The target is a BspA family leucine-rich repeat surface protein from Campylobacter concisus.

Target sequence: MVIFTPKTKKDLENLVVNPDINLVEIDVTNITDMSFLFKDSKRENFDGIEEWNVSNVIDMKEIFYGCQNFNQDISLWDVSKVKDMTNAFAFTNFNQDLSSWKLDSIEKIVNADPFLGNSSMKQEFKPSPFNKAGFSSNNINKL

Starting nanobody (VHH), numbered sequentially along the chain: EVQLVESGGGLVQAGGSLRLSCVASGIIIEDYTMAWYRQPPGNERDWVATIREEHTAYADSVKGRFTVSRDNAKNTLYLQMNSLEPEDTATYYCWDKDNAIWGQGTLVTVSS

Here is the predicted structure of the unmutated complex.
């Protein structure tokens, strides 16, 4: 049940800051930039975000950074056009299986751990290339 | 040139407290991801705590006992260590994750 079809990042930002708007009501297909969208959000209910069509999104830098309540199963998101996922789940308790994600367009890898400061995320749930040794938020490896 | 200089280590009895400092030069620590690591004698370096902006994260072994913070006016990172245990004995290192720069370390010895 879609009610809103934002055309710009700013319009999308104005919708998601309103906790009374159910995220399933938002059609995000026109959006290519979701950087910082839920950064430090206190939103408690993320139901419906699983249904978002993110297949045109290029930038997810810090999309859920510091978002302590976010743990929705977004494993079915098409993230194949995303170029930057730096700190996307940083300082969250997010722990869903993203190992099936295909990050075919990713450009930012060095110093770009999506899971910085997230001790809840299982290593086997992380997608390539962020599932390699040395990307764990809890370890420094001699590489 | 980026430099990180740790201080505040020493000998303390179990149950005691210490505050470690890491003074940075060549960077403004407020803008960066900073961390504390420790190396127990004869072991690998272990992550202790990370701070970025207003967010902190801790290893399970130190949660509730250790607090990472910073003083931006002094460009200094802190590690407040309370309820110290002999297992906390280690050389403690300050780490600038974004620039991959380590400090020289400060030794903490916790006696039983």
């Amino acid at each position: 049940m879609v009610i809103f079809t934002p055309k710009t990042k700013k319009d999308l930002e104005n919708l998601v800051v309103n906790p009374d708007i159910n995220l399933v009501e938002i059609d995000v297909t026109n959006i290519t930039d979701m950087s910082f969208l839920f950064k430090d959000s206190k939103r408690e209910n993320f139901d419906g975000i699983e249904e978002w069509n993110v297949s045109n999104v290029i930038d997810m830098k810090e999309i859920f950074y510091g978002c302590q309540n976010f743990n929705q199963d977004i494993s079915l998101w098409d993230v194949s056009k995303v170029k930057d996922m730096t700190n996307a789940f940083a300082f969250t308790n997010f722990n869903q299986d993203l190992s099936s994600w295909k990050l075919d367009s990713i450009e930012k890898i060095v110093n770009a751990d999506p899971f910085l400061g997230n001790s809840s995320m299982k290593q086997e749930f992380k997608p390539s290339p962020f599932n390699k040794a040395g990307f764990s938020s809890n370890n420094i490896n001699k590489l | 040139e980026v430099q990180l200089v740790e201080s505040g280590g020493g000998l303390v009895q179990a149950g005691g407290s210490l505050r470690l400092s890491c003074v940075a030069s060549g960077i403004i620590i407020e803008d960066y991801t900073m961390a504390w690591y420790r190396q127990p004698p004869g072991n690998e370096r272990d992550w202790v705590a990370t701070i970025r902006e207003e967010h902190t994260a801790y290893a399970d072994s130190v949660k509730g006992r250790f607090t990472v913070s910073r003083d931006n006016a002094k460009n200094t990172l802190y590690l407040q260590m309370n309820s110290l245990e002999p297992e906390d004995t280690a050389t403690y290192y300050c780490w600038d994750k974004d620039n991959a720069i380590w400090g020289q370390g400060t030794l903490v010895t916790v006696s039983s």

All structures here are computed models, and the binding outcomes are predictions drawn from them, not measurements.

## Variant 1: position 52

The first substitution is R to Y at position 52, in the binder's CDR2. The arginine forms a salt bridge with target E62 and rests against Y65 and F91. This variant is predicted to bind worse than the starting design, which remains the current lead. No reliable pose emerges, but losing the charge pair is a plausible cause.

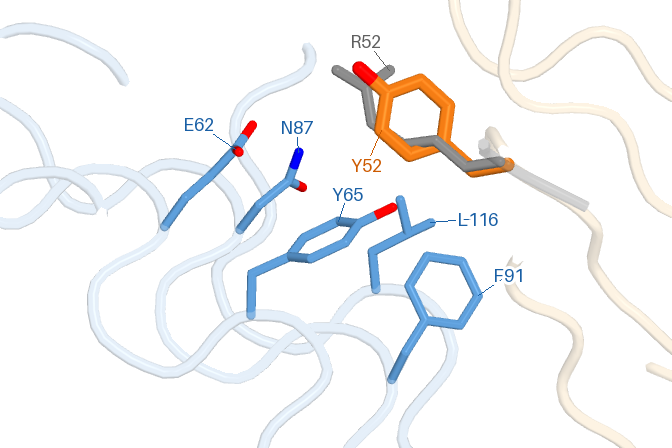
R to Y at position 52, with the old side chain gray, the new one orange, and target residues including E62, Y65 and F91 blue. Only one of the repeated predictions is pictured each time, with dashes for its possible hydrogen bonds; a bond that most other predictions lack is treated as absent in the text.

## Variant 2: position 97

In CDR3, K to Q at position 97 replaces a lysine touching target L116. The modeled complex suggests tighter binding, and this becomes the current lead. Glutamine keeps L116 and adds target N111, while the pose shifts and binder W47 leaves target N138. Either the added contact or the removed charge may help.

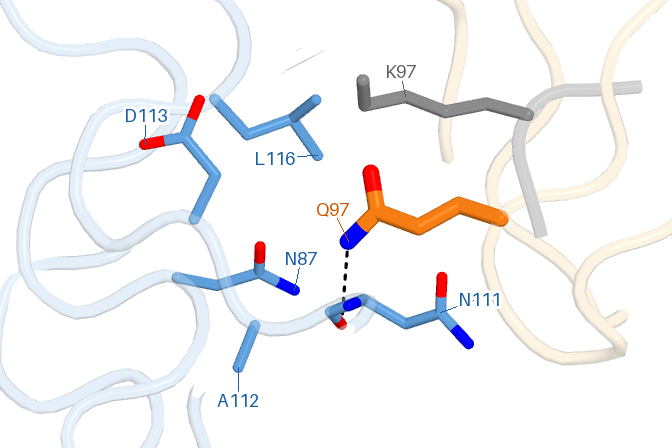
K to Q at position 97, with target N87, N111 and L116.

## Variant 3: position 55

H to E at position 55 replaces a CDR2 histidine that hydrogen-bonds to target D40 and lies against Y65 and F91. Compared with the current lead, the variant shows a large loss of predicted affinity. Its placement is uncertain, but glutamate would probably repel D40.

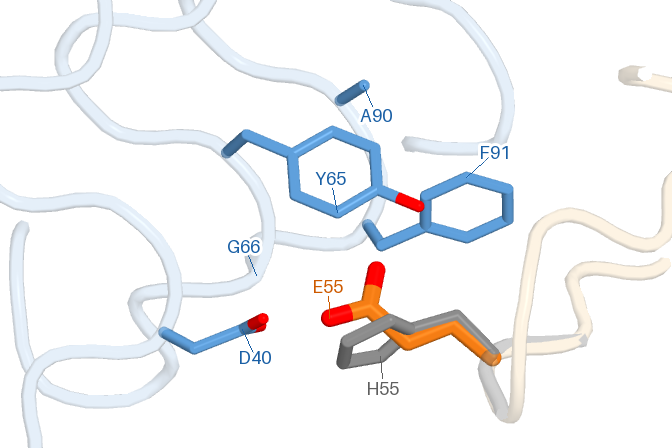
H to E at position 55, laid onto the earlier design's pose, with target D40, Y65 and F91.

## Variant 4: position 52

Next is R to T at position 52. The arginine pairs with target E62, makes a backbone hydrogen bond with Y65 and contacts Y65 and F91, close to the like-charged K39. With this substitution, target recognition is expected to deteriorate sharply. The model finds no dependable pose; threonine likely supplies neither the charge nor the reach.

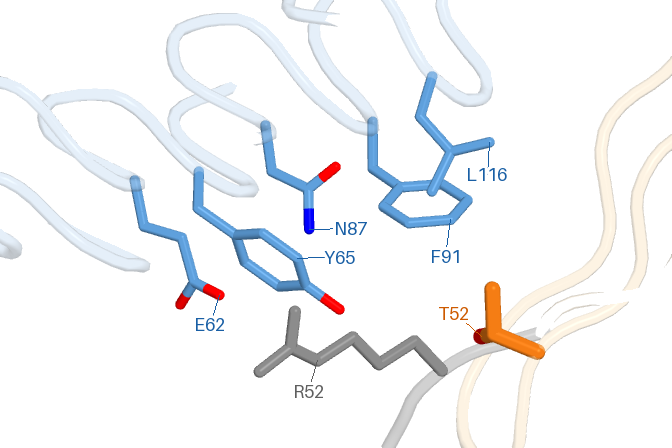
R to T at position 52, with target E62, Y65 and F91.

## Variant 5: position 53

E to Y at position 53 removes a CDR2 glutamate that forms a salt bridge with target K39 and hydrogen-bonds to Y65, near the like-charged D40. The variant is predicted to bind far worse. Its contacts are unresolved, though a neutral ring cannot replace the salt bridge.

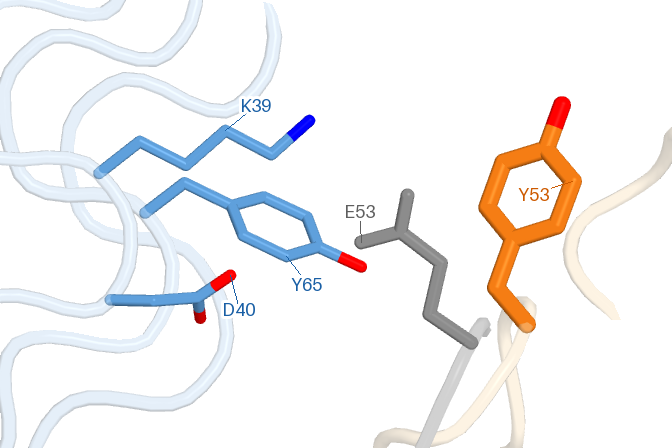
E to Y at position 53, with target K39, D40 and Y65.

## Variant 6: position 50

T to V at position 50 alters a CDR2 residue resting on target F91. Modeling suggests this tightens binding, so the current lead now carries V50 and Q97. Valine touches both target F91 and L116. Exchanging a hydroxyl for a methyl probably suits this nonpolar patch with little added bulk.

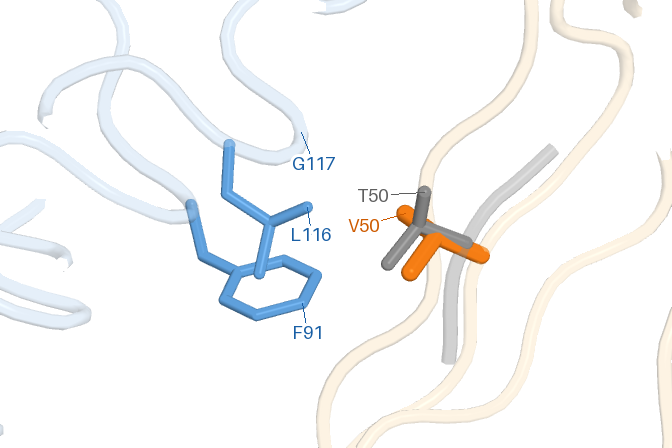
T to V at position 50, with target F91, L116 and G117.

## Variant 7: position 53

E to I at position 53 puts a branched hydrocarbon where glutamate engages target K39 and Y65. Against the current lead, predicted affinity falls steeply. No convincing complex results, plausibly because isoleucine can make neither polar interaction.

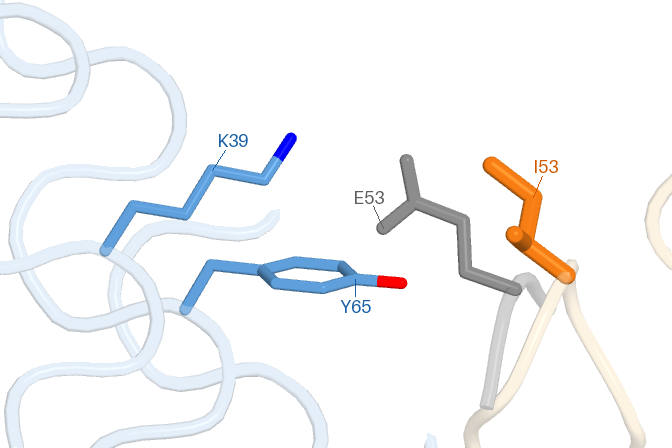
E to I at position 53, with target K39 and Y65.

## Variant 8: position 53

E to M at position 53 swaps the same partner of target K39 and Y65 for a flexible, neutral chain. Recognition is expected to become much poorer. The pose is again unreliable, suggesting that length alone cannot stand in for the carboxylate.

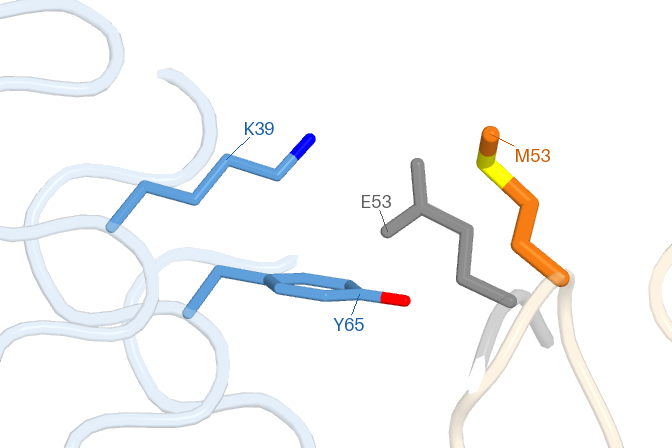
E to M at position 53, with target K39 and Y65.

## Variant 9: position 55

H to W at position 55 enlarges the ring that meets target D40, Y65 and F91. For this variant, computed binding is far worse. The binder cannot be placed with confidence. Tryptophan can still donate a hydrogen bond, so its bulk or geometry is the likelier problem.

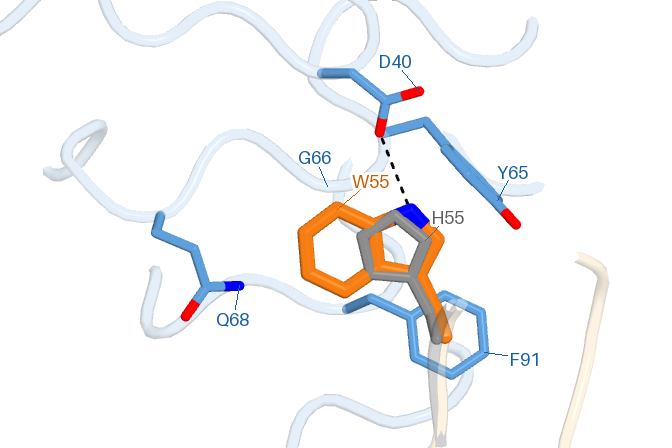
H to W at position 55, with target D40, Y65 and F91.

## Variant 10: position 52

R to L at position 52 replaces the arginine that pairs with target E62 and leans on Y65 and F91. The modeled complex suggests looser binding than the current lead. Leucine touches both rings and makes a backbone hydrogen bond with Y65, but the salt bridge is gone. The charge therefore appears to contribute beyond the packing.

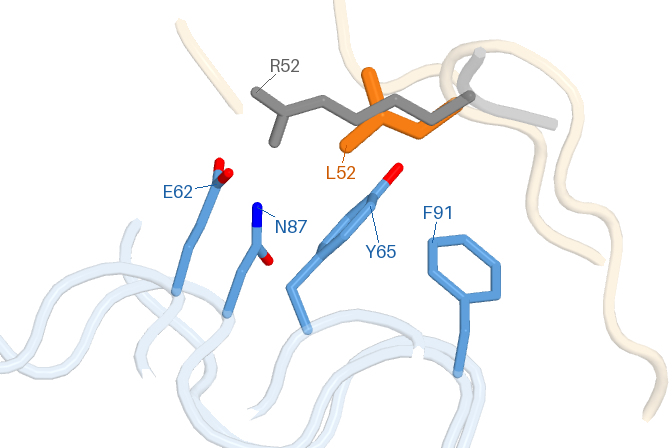
R to L at position 52, with target E62, Y65 and F91.

## Variant 11: position 33

In CDR1, T to E at position 33 changes a threonine in contact with target L116. Relative to the current lead, the binder shows a large predicted loss of affinity. There is no trustworthy pose, but burying a charge beside leucine would likely be costly.

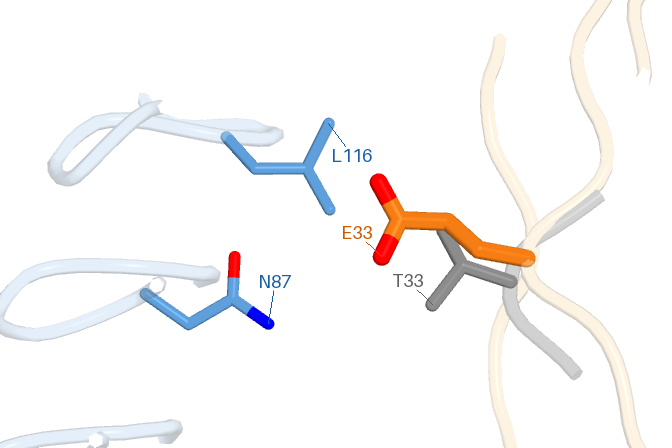
T to E at position 33, with target N87 and L116.

## Variant 12: position 97

Q to S at position 97 shortens the side chain lying against target N111 and L116. Recognition is predicted to deteriorate. Serine makes only a backbone hydrogen bond with N111, and binder W47 loses target G117. It seems too short to preserve glutamine's packing.

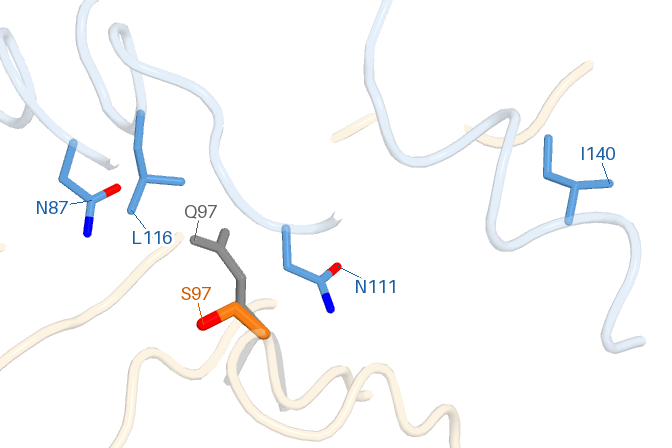
Q to S at position 97, with target N87, N111 and L116.

## Variant 13: position 55

H to Y at position 55 puts a phenol where histidine bonds to target D40 and touches Y65 and F91. The variant is predicted to bind worse. Tyrosine keeps those interactions and adds packing against target D40 and G66, while the pose shifts. The contacts alone do not explain the loss; the larger ring may disturb the overall fit.

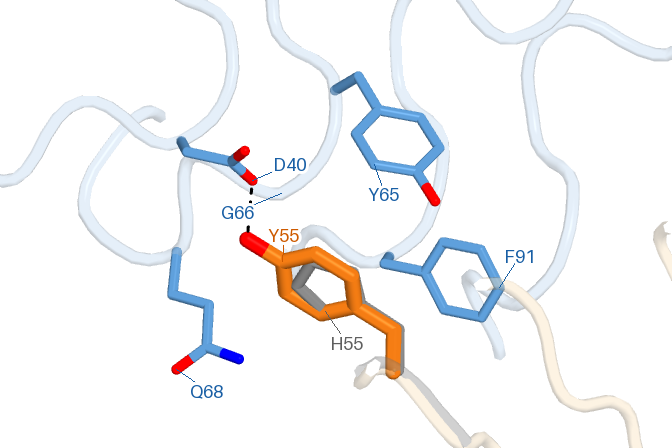
H to Y at position 55, with target D40, Y65, G66 and F91.

## Variant 14: position 53

E to D at position 53 shortens the acid that reaches target K39 and Y65. The model suggests this loosens binding. Aspartate keeps the Y65 hydrogen bond but loses the K39 salt bridge. Retaining the bond and the charge may explain why it costs less than the neutral replacements.

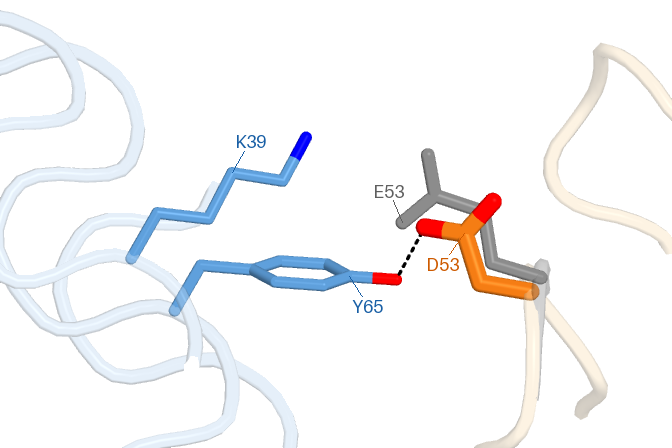
E to D at position 53, with target K39 and Y65.

## Variant 15: position 33

T to M at position 33 lengthens the side chain touching target L116. Compared with the current lead, the binder shows a large gain in predicted affinity, and M33 is carried forward with V50 and Q97. Methionine contacts target N87, F91 and L116. Binder R45 also gains target S137, and binder W47 gains target L116. A flexible, nonpolar chain probably fills this patch and helps seat the framework.

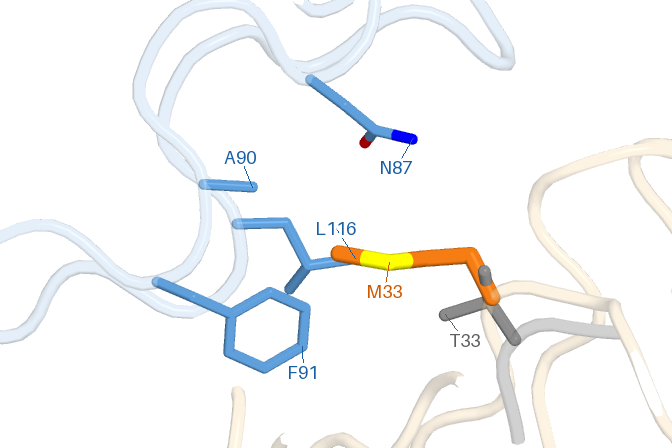
T to M at position 33, with target N87, F91 and L116.

## Variant 16: position 53

E to D at position 53 is now made alongside binder M33. The glutamate still engages target K39 and Y65, close to D40. Recognition is expected to stay about the same, and the current lead keeps glutamate. Aspartate again holds only the Y65 hydrogen bond, so its contacts do not explain the different outcome. Packing by M33 may make the salt bridge less important.

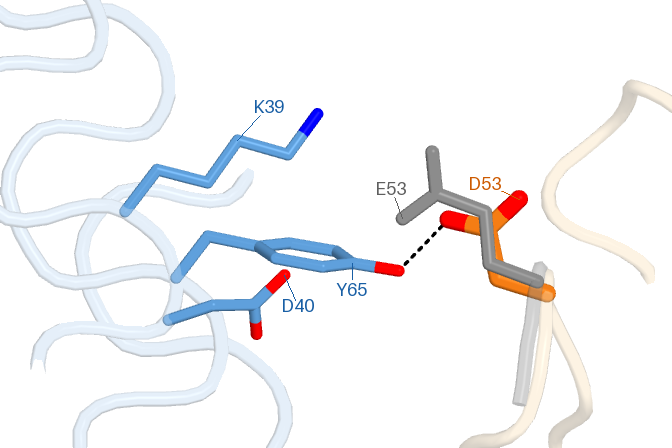
E to D at position 53, with target K39, D40 and Y65.

## Variant 17: position 97

Q to Y at position 97 replaces a glutamine that now hydrogen-bonds to target N87 and touches N111. This variant is predicted to bind far worse. Tyrosine hydrogen-bonds to the target backbone at N111, A112 and D113 and rests on N111 and L116. However, the N87 bond disappears, and binder M33, R45 and W47 lose target N87, S137 and L116, respectively. The ring seems to gain local contacts at the expense of the wider interface.

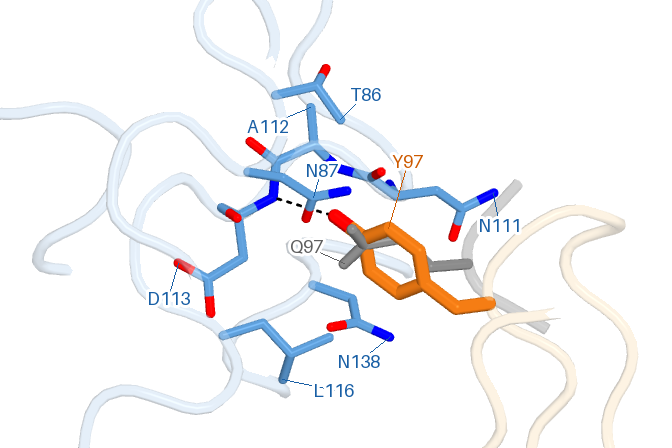
Q to Y at position 97, with target N87, N111, A112 and D113.

## Final design

The best design is variant 15, combining T to M at position 33, T to V at position 50 and K to Q at position 97. It is predicted to bind far better than the start, with a confidently modeled interface.

Final sequence: EVQLVESGGGLVQAGGSLRLSCVASGIIIEDYMMAWYRQPPGNERDWVAVIREEHTAYADSVKGRFTVSRDNAKNTLYLQMNSLEPEDTATYYCWDQDNAIWGQGTLVTVSS

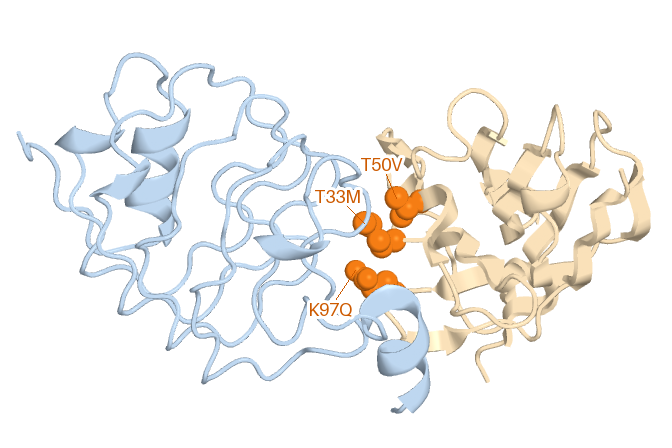
The final complex, with the target pale blue, the binder pale orange and the side chains that differ from the start as orange spheres.

## What the predictions favor

Against target F91 and L116, the predictions favor nonpolar side chains: methionine at binder position 33 and valine at 50. Near target N87 and N111, they favor glutamine at binder position 97 over lysine, serine or tyrosine. Binder W47, W95 and W102 add packing, though none is varied here.

In CDR2, the preferred residues match the target's polar groups: binder R52 for target E62, binder H55 for target D40, and an acid at position 53 for target K39 and Y65. Glutamate is the safer acid, since aspartate matches it only with M33 present.

The predictions argue against neutral replacements at binder positions 52 and 53, glutamate at 33 or 55, and larger rings at 55 or 97, even where those rings add contacts.